Substitutions in an antibody Fv designed against a bacterial tautomerase-like protein

The target was a bacterial tautomerase cis-CaaD-like domain-containing protein: MIEFLCTVQEGCIPENMREELESAIEKTSISILGSAKGPFSISWTEIPRDFGFRGGKPTTTSHVRGQIPDGCDSETRERLMKEIGARWYDITGQTEDELIVAARDEGWKGNTITSS

The starting binder was an antibody Fv comprising VH and VL: VH: EVQLLESGGGLVQPGGSLRLSCAASGFTFSSFVMSWVRQAPGKGLEWVSSIYTADDETYYADSVKGRFTISRDNSKNTLYLQMNSLRAEDTAVYYCARDNRGIGQDPTRDPVWGQGTTVTVSS VL: QAVLTQPASLSASPGASASLTCTLRSGISVGDYMIYWYQQKPGSPPQYLLRYNSDSYKQQGSGVPSRFSGSKDASANAGILLISGLQSEDEADYYCMIDHNRESVFGGGTKLTVL

Predicted structure:
């Protein structure tokens, strides 16, 4: 199972960009992890603009949190996150100051999962 | 200060080739989507091609696919447009543009256009 | 069938307001797109004015006066550039643009005359 949760500011990412982002994340995941790693899913959560602050000011920061199959080595994980970040930037214009990308293993503990 | 300077325009016969260059300065060139946009005499703006930062992916207008090739040399901060099999309808001012995709709030990333270089395709 | 349609011309008096429309074709919705606006004066390259997605997510170009503003009219499926307090230097061609399928698409442009 390859799952991504994208948390963005309400109204920040136009719908046409979300479609492009989903396609880009899926293509990148298949290219780097392989299609045999199971089904792909992506979900979106919006938060109100005033719920996200950075340095005491409202922020447009997007969070891309992935859960990927166990057994991915650190080089492959890093490549996945970097490539997702690059394609997100190409589509949205959000730089590293406005984007956080993370990818964790299915078996990683200490993570609060949305499925619980 | 951000600057884009196009060069390489000129008069060329139909079926000929021409290579445009765009020298960029004042910003991190490799970090931006770059585009070519043209304007025929007395006409509106027409997007020609873009080159993206991830894997240098390229996109072309249908009117130029297979004839034009966009490329970039990040070590020289230069954008290129190779134009082959030129036609009369390719006659235009060609602008180099630093593309500004999306929602970013950083004003230093605003779109910037060069002054253009003129291509005339005529017998 | 044009993706973006703009009126060819518009006239307005100094000190008045001008409302420039950029209509998306049927099958795509203005609510789904960031709308970009550019100004072009004769003999000069286009200059970026602003972009608009919503009142919460918009950006004014550096040095662009606040009398230039963007909006959307969902019932007309259109982006709007409003220029208030018109001045003679606002006489120019105005282009809207969207990114559609990784391609930049421009409207045909509106020639604004300030009489």
């Amino acid at each position: 199972m390859i799952e991504f949760l994208c948390t963005v500011q309400e109204g920040c990412i136009p719908e046409n960009m979300r479609e492009e982002l989903e396609s880009a994340i899926e293509k990148t995941s298949i290219s780097i992890l392989g299609s045999a790693k199971g089904p792909f899913s992506i979900s979106w959560t919006e938060i109100p603009r005033d719920f996200g602050f950075r340095g005491g000011k409202p922020t447009t920061t997007s969070h891309v949190r992935g859960q990927i199959p166990d057994g991915c080595d650190s080089e492959t994980r890093e490549r996945l996150m970097k490539e997702i970040g690059a394609r997100w930037y190409d589509i949205t214009g959000q730089t590293e100051d406005e984007l956080i990308v993370a990818a964790r293993d299915e078996g990683w503990k200490g993570n609060t999962i949305t499925s619980s | 200060e951000v600057q884009l300077l196009e060069s390489g325009g000129g008069l060329v016969q139909p079926g000929g080739s021409l290579r445009l260059s765009c020298a960029a300065s004042g910003f991190t060139f490799s970090s931006f989507v770059m585009s070519w946009v043209r304007q025929a005499p007395g006409k509106g703006l027409e997007w020609v091609s873009s080159i993206y930062t991830a894997d240098d992916e390229t996109y072309y207008a249908d009117s130029v696919k297979g004839r034009f090739t966009i490329s970039r040399d990040n070590s020289k901060n230069t954008l290129y447009l190779q134009m082959n099999s030129l036609r009369a309808e390719d006659t235009a001012v060609y602008y180099c543009a630093r593309d500004n995709r999306g929602i970013g709030q950083d004003p230093t990333r605003d779109p910037v256009w060069g002054q253009g270089t003129t291509v005339t395709v005529s017998s | 069938q044009a993706v973006l349609t703009q009126p060819a011309s518009l006239s307005a008096s100094p000190g008045a307001s001008a409302s420039l429309t950029c209509t998306l074709r049927s099958g795509i919705s203005v609510g789904d797109y960031m709308i970009y606006w550019y100004q072009q004066k004769p003999g000069s390259p286009p200059q970026y004015l602003l972009r608009y997605n919503s009142d919460s997510y918009k950006q004014q170009g550096s040095g662009v006066p606040s009398r230039f503003s963007g909006s959307k009219d969902a019932s007309a499926n259109a982006g709007i550039l409003l220029i208030s307090g018109l001045q003679s230097e606002d006489e120019a061609d105005y282009y809207c643009m969207i990114d559609h399928n990784r391609e930049s698409v421009f409207g045909g442009g509106t020639k604004l005359t300030v009489l």

The site combined two mainly helical and loop regions of the target, roughly Q9 to A24 and E83 to T95, with R49 and T60. VH CDR-H2 gathered around target R87 and D90, VL lay along target G11 to N16, and VH CDR-H3 reached both regions. Binder residues are marked VH or VL and numbered sequentially along each chain; unmarked residues belong to the target.

All structures and binding outcomes were computed, not measured. Each variant was built from and compared with the best design so far, the incumbent.

The first variant carried VH I103E in CDR-H3, and predicted binding went down. The isoleucine had rested against target C12 and Q94, with a hydrogen bond between its backbone and that of T92. The variant could not be placed reliably on the target, so the cost of putting a charge at this packing position could only be inferred.

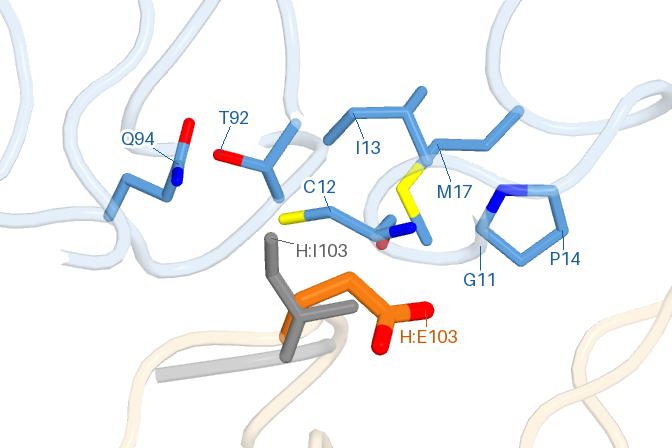
VH I103E near target C12, T92 and Q94, with the old side chain gray, the new one orange and target residues blue. The close-ups each come from a single predicted structure, whose polar contacts are dashed; the text follows the consensus of the predictions, so the two can differ.

Once VH R109L was introduced in CDR-H3, the Fv became a weaker binder in the prediction. Arginine had hydrogen-bonded to target Y89 and lain against Y89 and T95. A leucine side chain is shorter and cannot form hydrogen bonds, but the modelled complex was too uncertain to show whether either difference mattered.

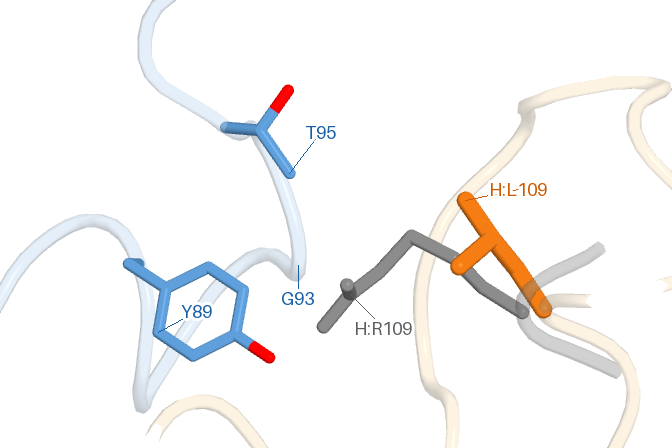
VH R109L, laid onto the earlier design's pose, with target Y89, G93 and T95.

According to the structural model, VL M34Y in CDR-L1 greatly increased binding. Methionine had only grazed target P14, whereas tyrosine packed against P14 and M17 and hydrogen-bonded to the backbone of C12. VL Y57 also gained contact with target E10. The rigid ring probably covered the nonpolar proline and methionine surface better than a flexible chain could. This variant became the incumbent.

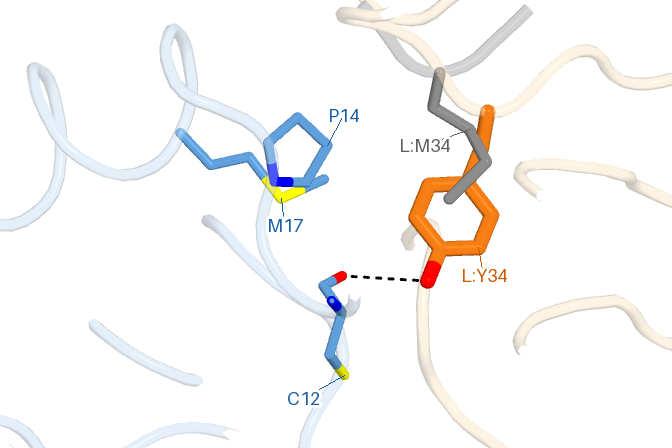
VL M34Y beside target C12, P14 and M17.

For VH G104S and Q105A in CDR-H3, combined with VL S56G and Y57T in CDR-L2, the prediction was reduced binding. VH S104 gained a hydrogen bond to target E98 as VH position 105 lost one, and VL G56 kept the backbone bond to target R49. VL Y57 had spread across target Q9 to C12, R49 and T60, whereas threonine merely touched C12 and bonded to the backbone of G11. Losing the ring was a plausible cause, although no substitution was tested alone.

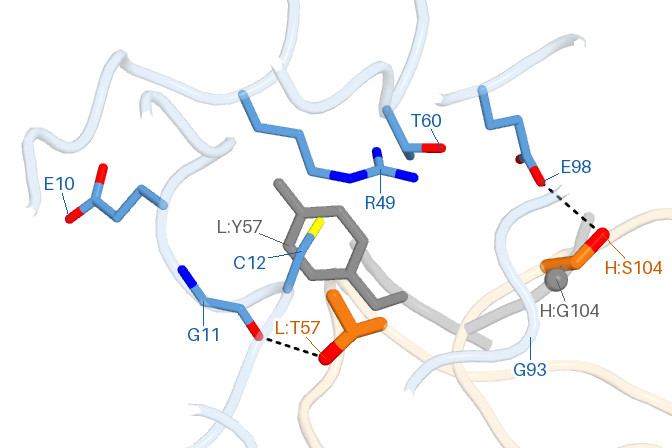
VL Y57T and VH G104S with target E10, G11, C12, R49, T60 and E98.

With VL R102F in CDR-L3, predicted binding went up. Arginine had made little contact with target E20 and I91. Phenylalanine packed against both and against S23, while its backbone hydrogen-bonded to E20. Elsewhere, VH V33 and T53 gained packing on target D90, although VH I103 lost some contacts. A neutral ring may have suited the surface around I91 better than a positive charge, which in the starting design had sat near target R87. The substitution was carried forward.

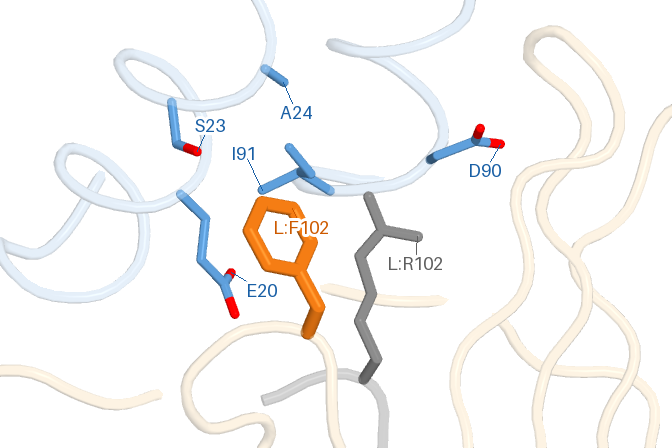
VL R102F among target E20, S23, A24, D90 and I91.

Once VH Y52I was made in CDR-H2, the Fv was predicted to bind more weakly. Both residues packed against target D90, so the local contact did not explain the result. Farther away, the salt bridge from VH R101 to target E20 and the backbone bond from VL D32 to target N16 disappeared, suggesting that the tyrosine helped seat the Fv as a whole.

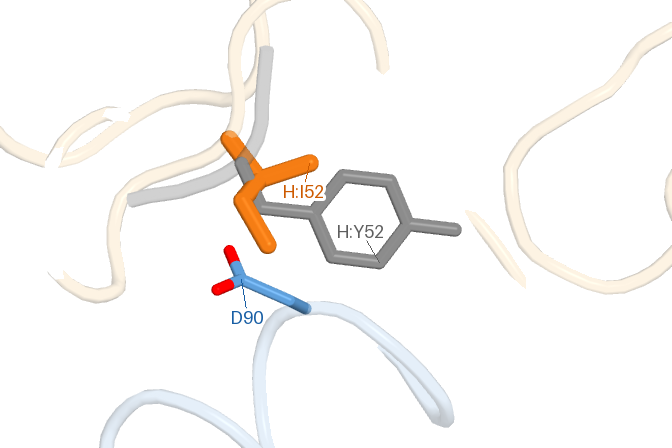
VH Y52I beside target D90.

In the model, VL D32R in CDR-L1 decreased binding. Arginine preserved the packing on target E15 and the backbone bond to N16, and added salt bridges to E15 and E19. However, VL S56 lost its hydrogen bond to target R49, and VL Y57 its packing there. Salt bridges exposed to water often contribute little, and these may not have repaid the losses.

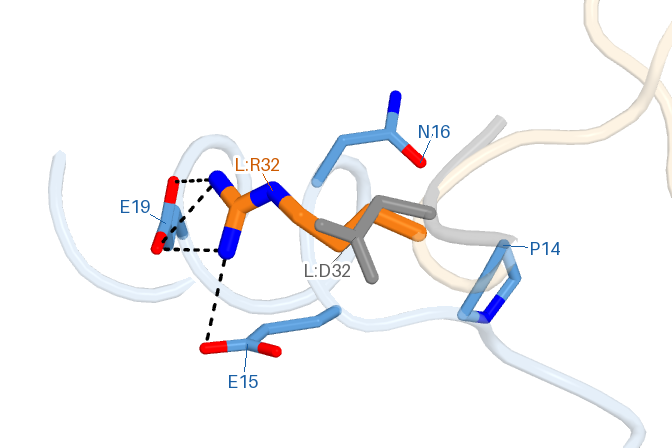
VL D32R with target P14, E15, N16 and E19.

The prediction for VL S56W in CDR-L2 was essentially unchanged binding. Serine had touched target R49 and bonded to it through the backbone. Tryptophan lay against R49, F53 and P58, but the bond was lost, as was the contact between VL Y57 and R49. Gains and losses apparently cancelled, and the incumbent stayed.

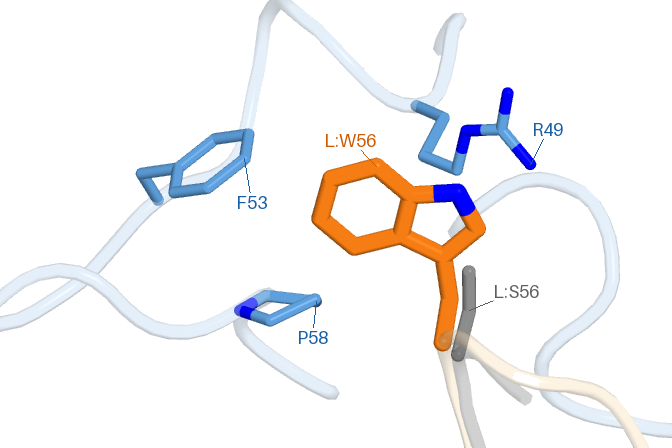
VL S56W with target R49, F53 and P58.

With VL Y34W in CDR-L1, computed binding went down. Tryptophan still covered target P14 and M17, but the hydrogen bond to C12 vanished, along with that from VL N53 to the backbone of target G11. The bulkier double ring may have disturbed the fit of the neighbouring loop.

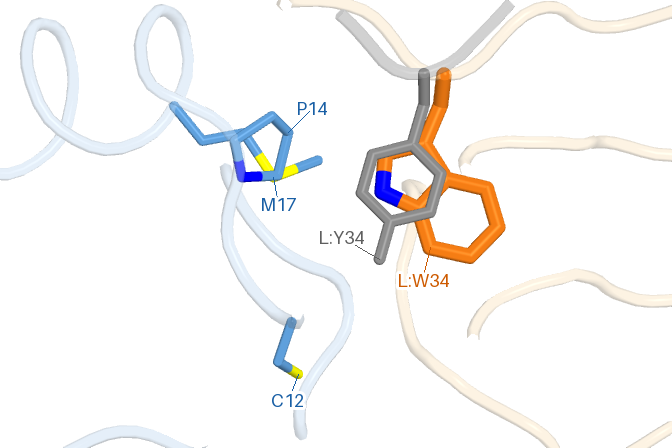
VL Y34W beside target C12, P14 and M17.

Once VH D99T and G102N in CDR-H3 were introduced together with VL Y34F and F102Y, the Fv became a tighter binder in the prediction. VH position 99 made no lasting target contact before or after, and VH position 102 only brushed the surface. VL F34 kept the packing on target P14 and M17 without the bond to C12, while VL Y102 kept the backbone bond to target E20 but packed only on I91. VH I103 gained contact with target M17 and T92, although some contacts with D90 and N16 were lost elsewhere. No single substitution could be credited, but the hydroxyl at VL position 34 appeared dispensable in this setting. All four passed into the new incumbent.

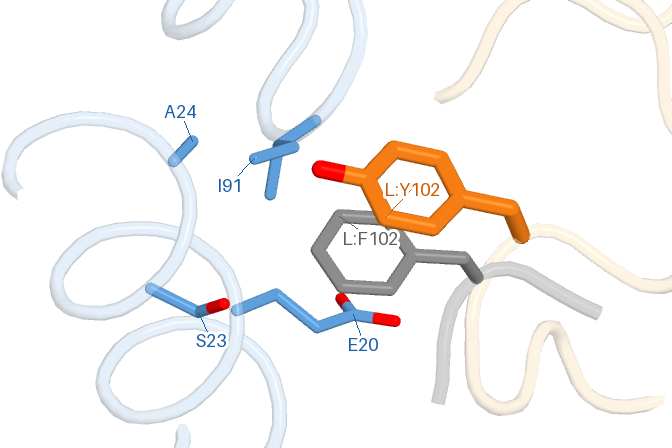
VL F102Y with target E20, S23, A24 and I91.

According to the structural model, VH S31M in CDR-H1 left binding about the same. Both residues hydrogen-bonded to target Y89 through their backbone, which probably made the side chain unimportant. New hydrogen bonds from VL Y33 to target N16 and from VL Y57 to target R49 brought no evident benefit, and serine was retained.

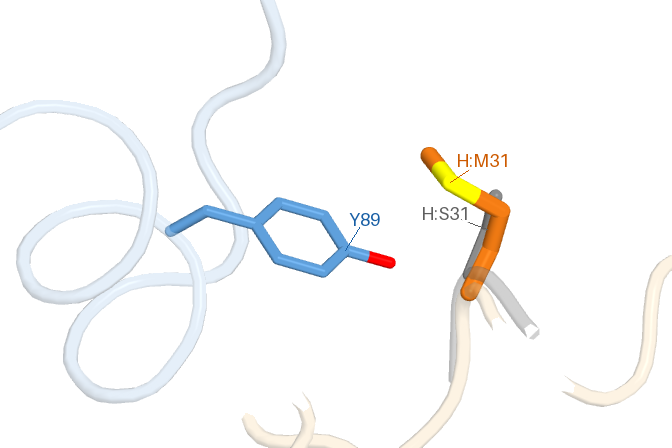
VH S31M beside target Y89.

For VL S54T in CDR-L2, the prediction was no appreciable effect on binding. Neither residue held a steady contact with the target, so the added methyl group presumably had nothing to engage. The incumbent stood.

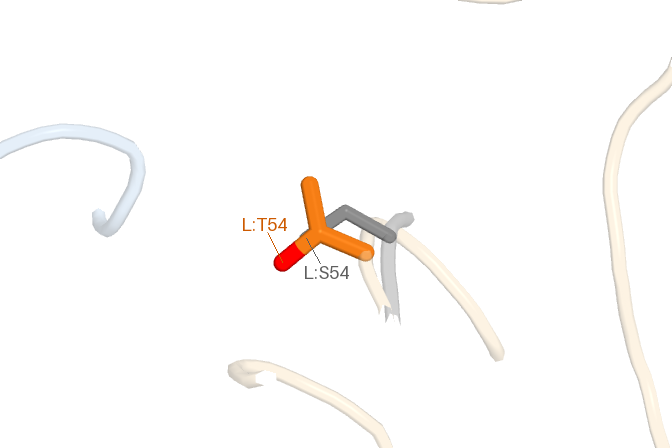
VL S54T, with no target residue close enough to be drawn.

With VH A54K in CDR-H2, VH N100I and R101K in CDR-H3, and VL S56Q in CDR-L2, predicted binding fell sharply. VH K101 preserved the arginine's contacts with target E20, I91 and G93, VH I100 packed on target Y89, and VL Q56 made a backbone bond to target R49. VH K54 gained a salt bridge to target E83 but put a positive charge beside R87, which lost its salt bridge to VH D55. This disruption was a reasonable suspect, though the four substitutions were not separated.

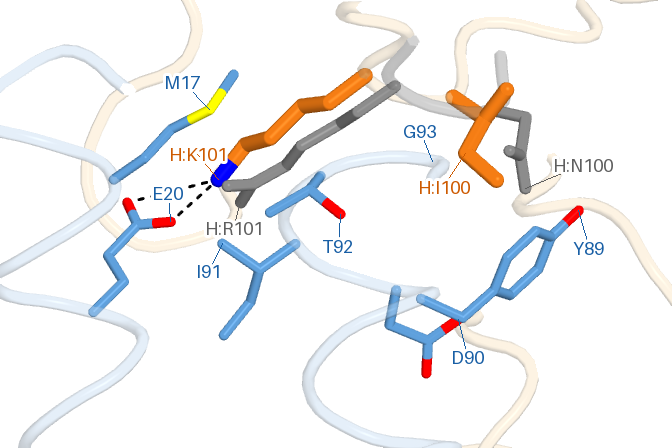
VH R101K and N100I with target E20, Y89, I91 and G93.

Once VH Y52R was introduced in CDR-H2, the Fv became a far weaker predicted binder. Arginine kept the packing on target D90 and even hydrogen-bonded to its backbone. Yet VL N101 lost its backbone bond to target E20, and VL Y102 shifted its packing from I91 to E20. As with isoleucine at this position, the losses lay elsewhere, consistent with a role for the tyrosine ring in positioning the interface.

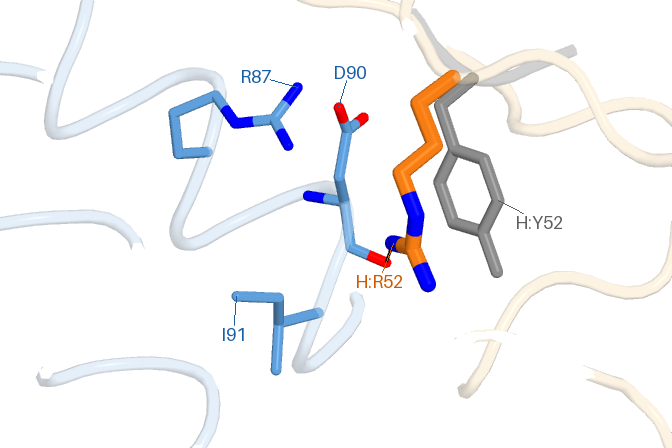
VH Y52R with target R87, D90 and I91.

In the model, VH R109M in CDR-H3 left binding largely unaffected. In this incumbent the arginine only skimmed target Y89, G93 and T95, and methionine packed against Y89 and G93. The contrast with leucine might have reflected methionine's longer, unbranched chain, or an arginine that by then contributed less. The substitution was not kept.

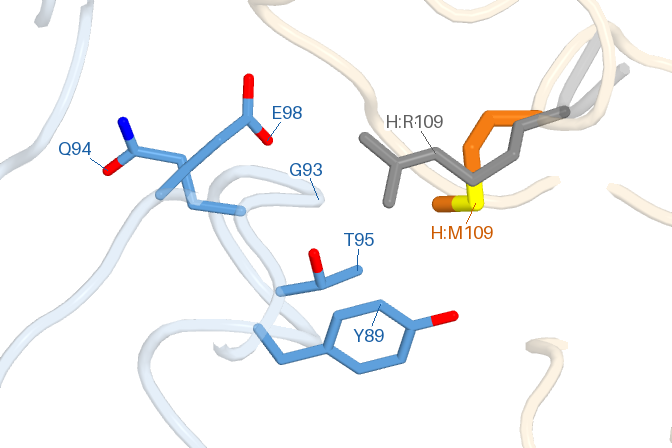
VH R109M with target Y89, G93, Q94, T95 and E98.

The best design overall differed from the start by VH D99T and G102N and VL M34F and R102Y. It had a confidently modelled interface and far better predicted binding than the starting Fv, and its sequence was: VH: EVQLLESGGGLVQPGGSLRLSCAASGFTFSSFVMSWVRQAPGKGLEWVSSIYTADDETYYADSVKGRFTISRDNSKNTLYLQMNSLRAEDTAVYYCARTNRNIGQDPTRDPVWGQGTTVTVSS VL: QAVLTQPASLSASPGASASLTCTLRSGISVGDYFIYWYQQKPGSPPQYLLRYNSDSYKQQGSGVPSRFSGSKDASANAGILLISGLQSEDEADYYCMIDHNYESVFGGGTKLTVL

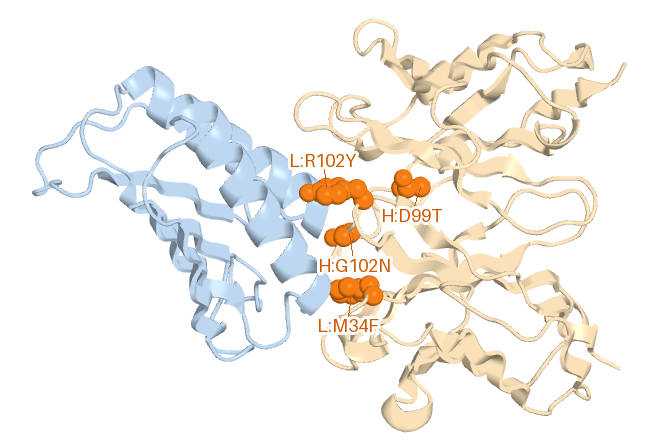
The final complex, with the target pale blue, the binder pale orange and side chains that differ from the start as orange spheres.

Against this target, the predictions favored aromatic rings of moderate size on VL: phenylalanine or tyrosine at position 34 over target P14 and M17, either ring at position 102 against target I91, and probably tyrosine at position 57 along target E10 to C12. On VH they favored tyrosine at position 52 beside target D90 and nonpolar isoleucine at position 103 between the two regions of the site. The best design also retained hydrogen bonds from VH T53 and the backbone of the small VH A54 to target D90, acidic VH D55 and E57 facing target R87, and basic VH R101 facing target E20.

The predictions disfavored glutamate at VH 103, isoleucine or arginine at VH 52, leucine at VH 109, tryptophan at VL 34, arginine at VL 32 and, less certainly, positive charge near target R87. VH 31, VL 54 and VL 56 tolerated the single substitutions tried. Overall, the predictions favored keeping both regions of the site well seated over adding a local salt bridge or hydrogen bond at the expense of contacts elsewhere.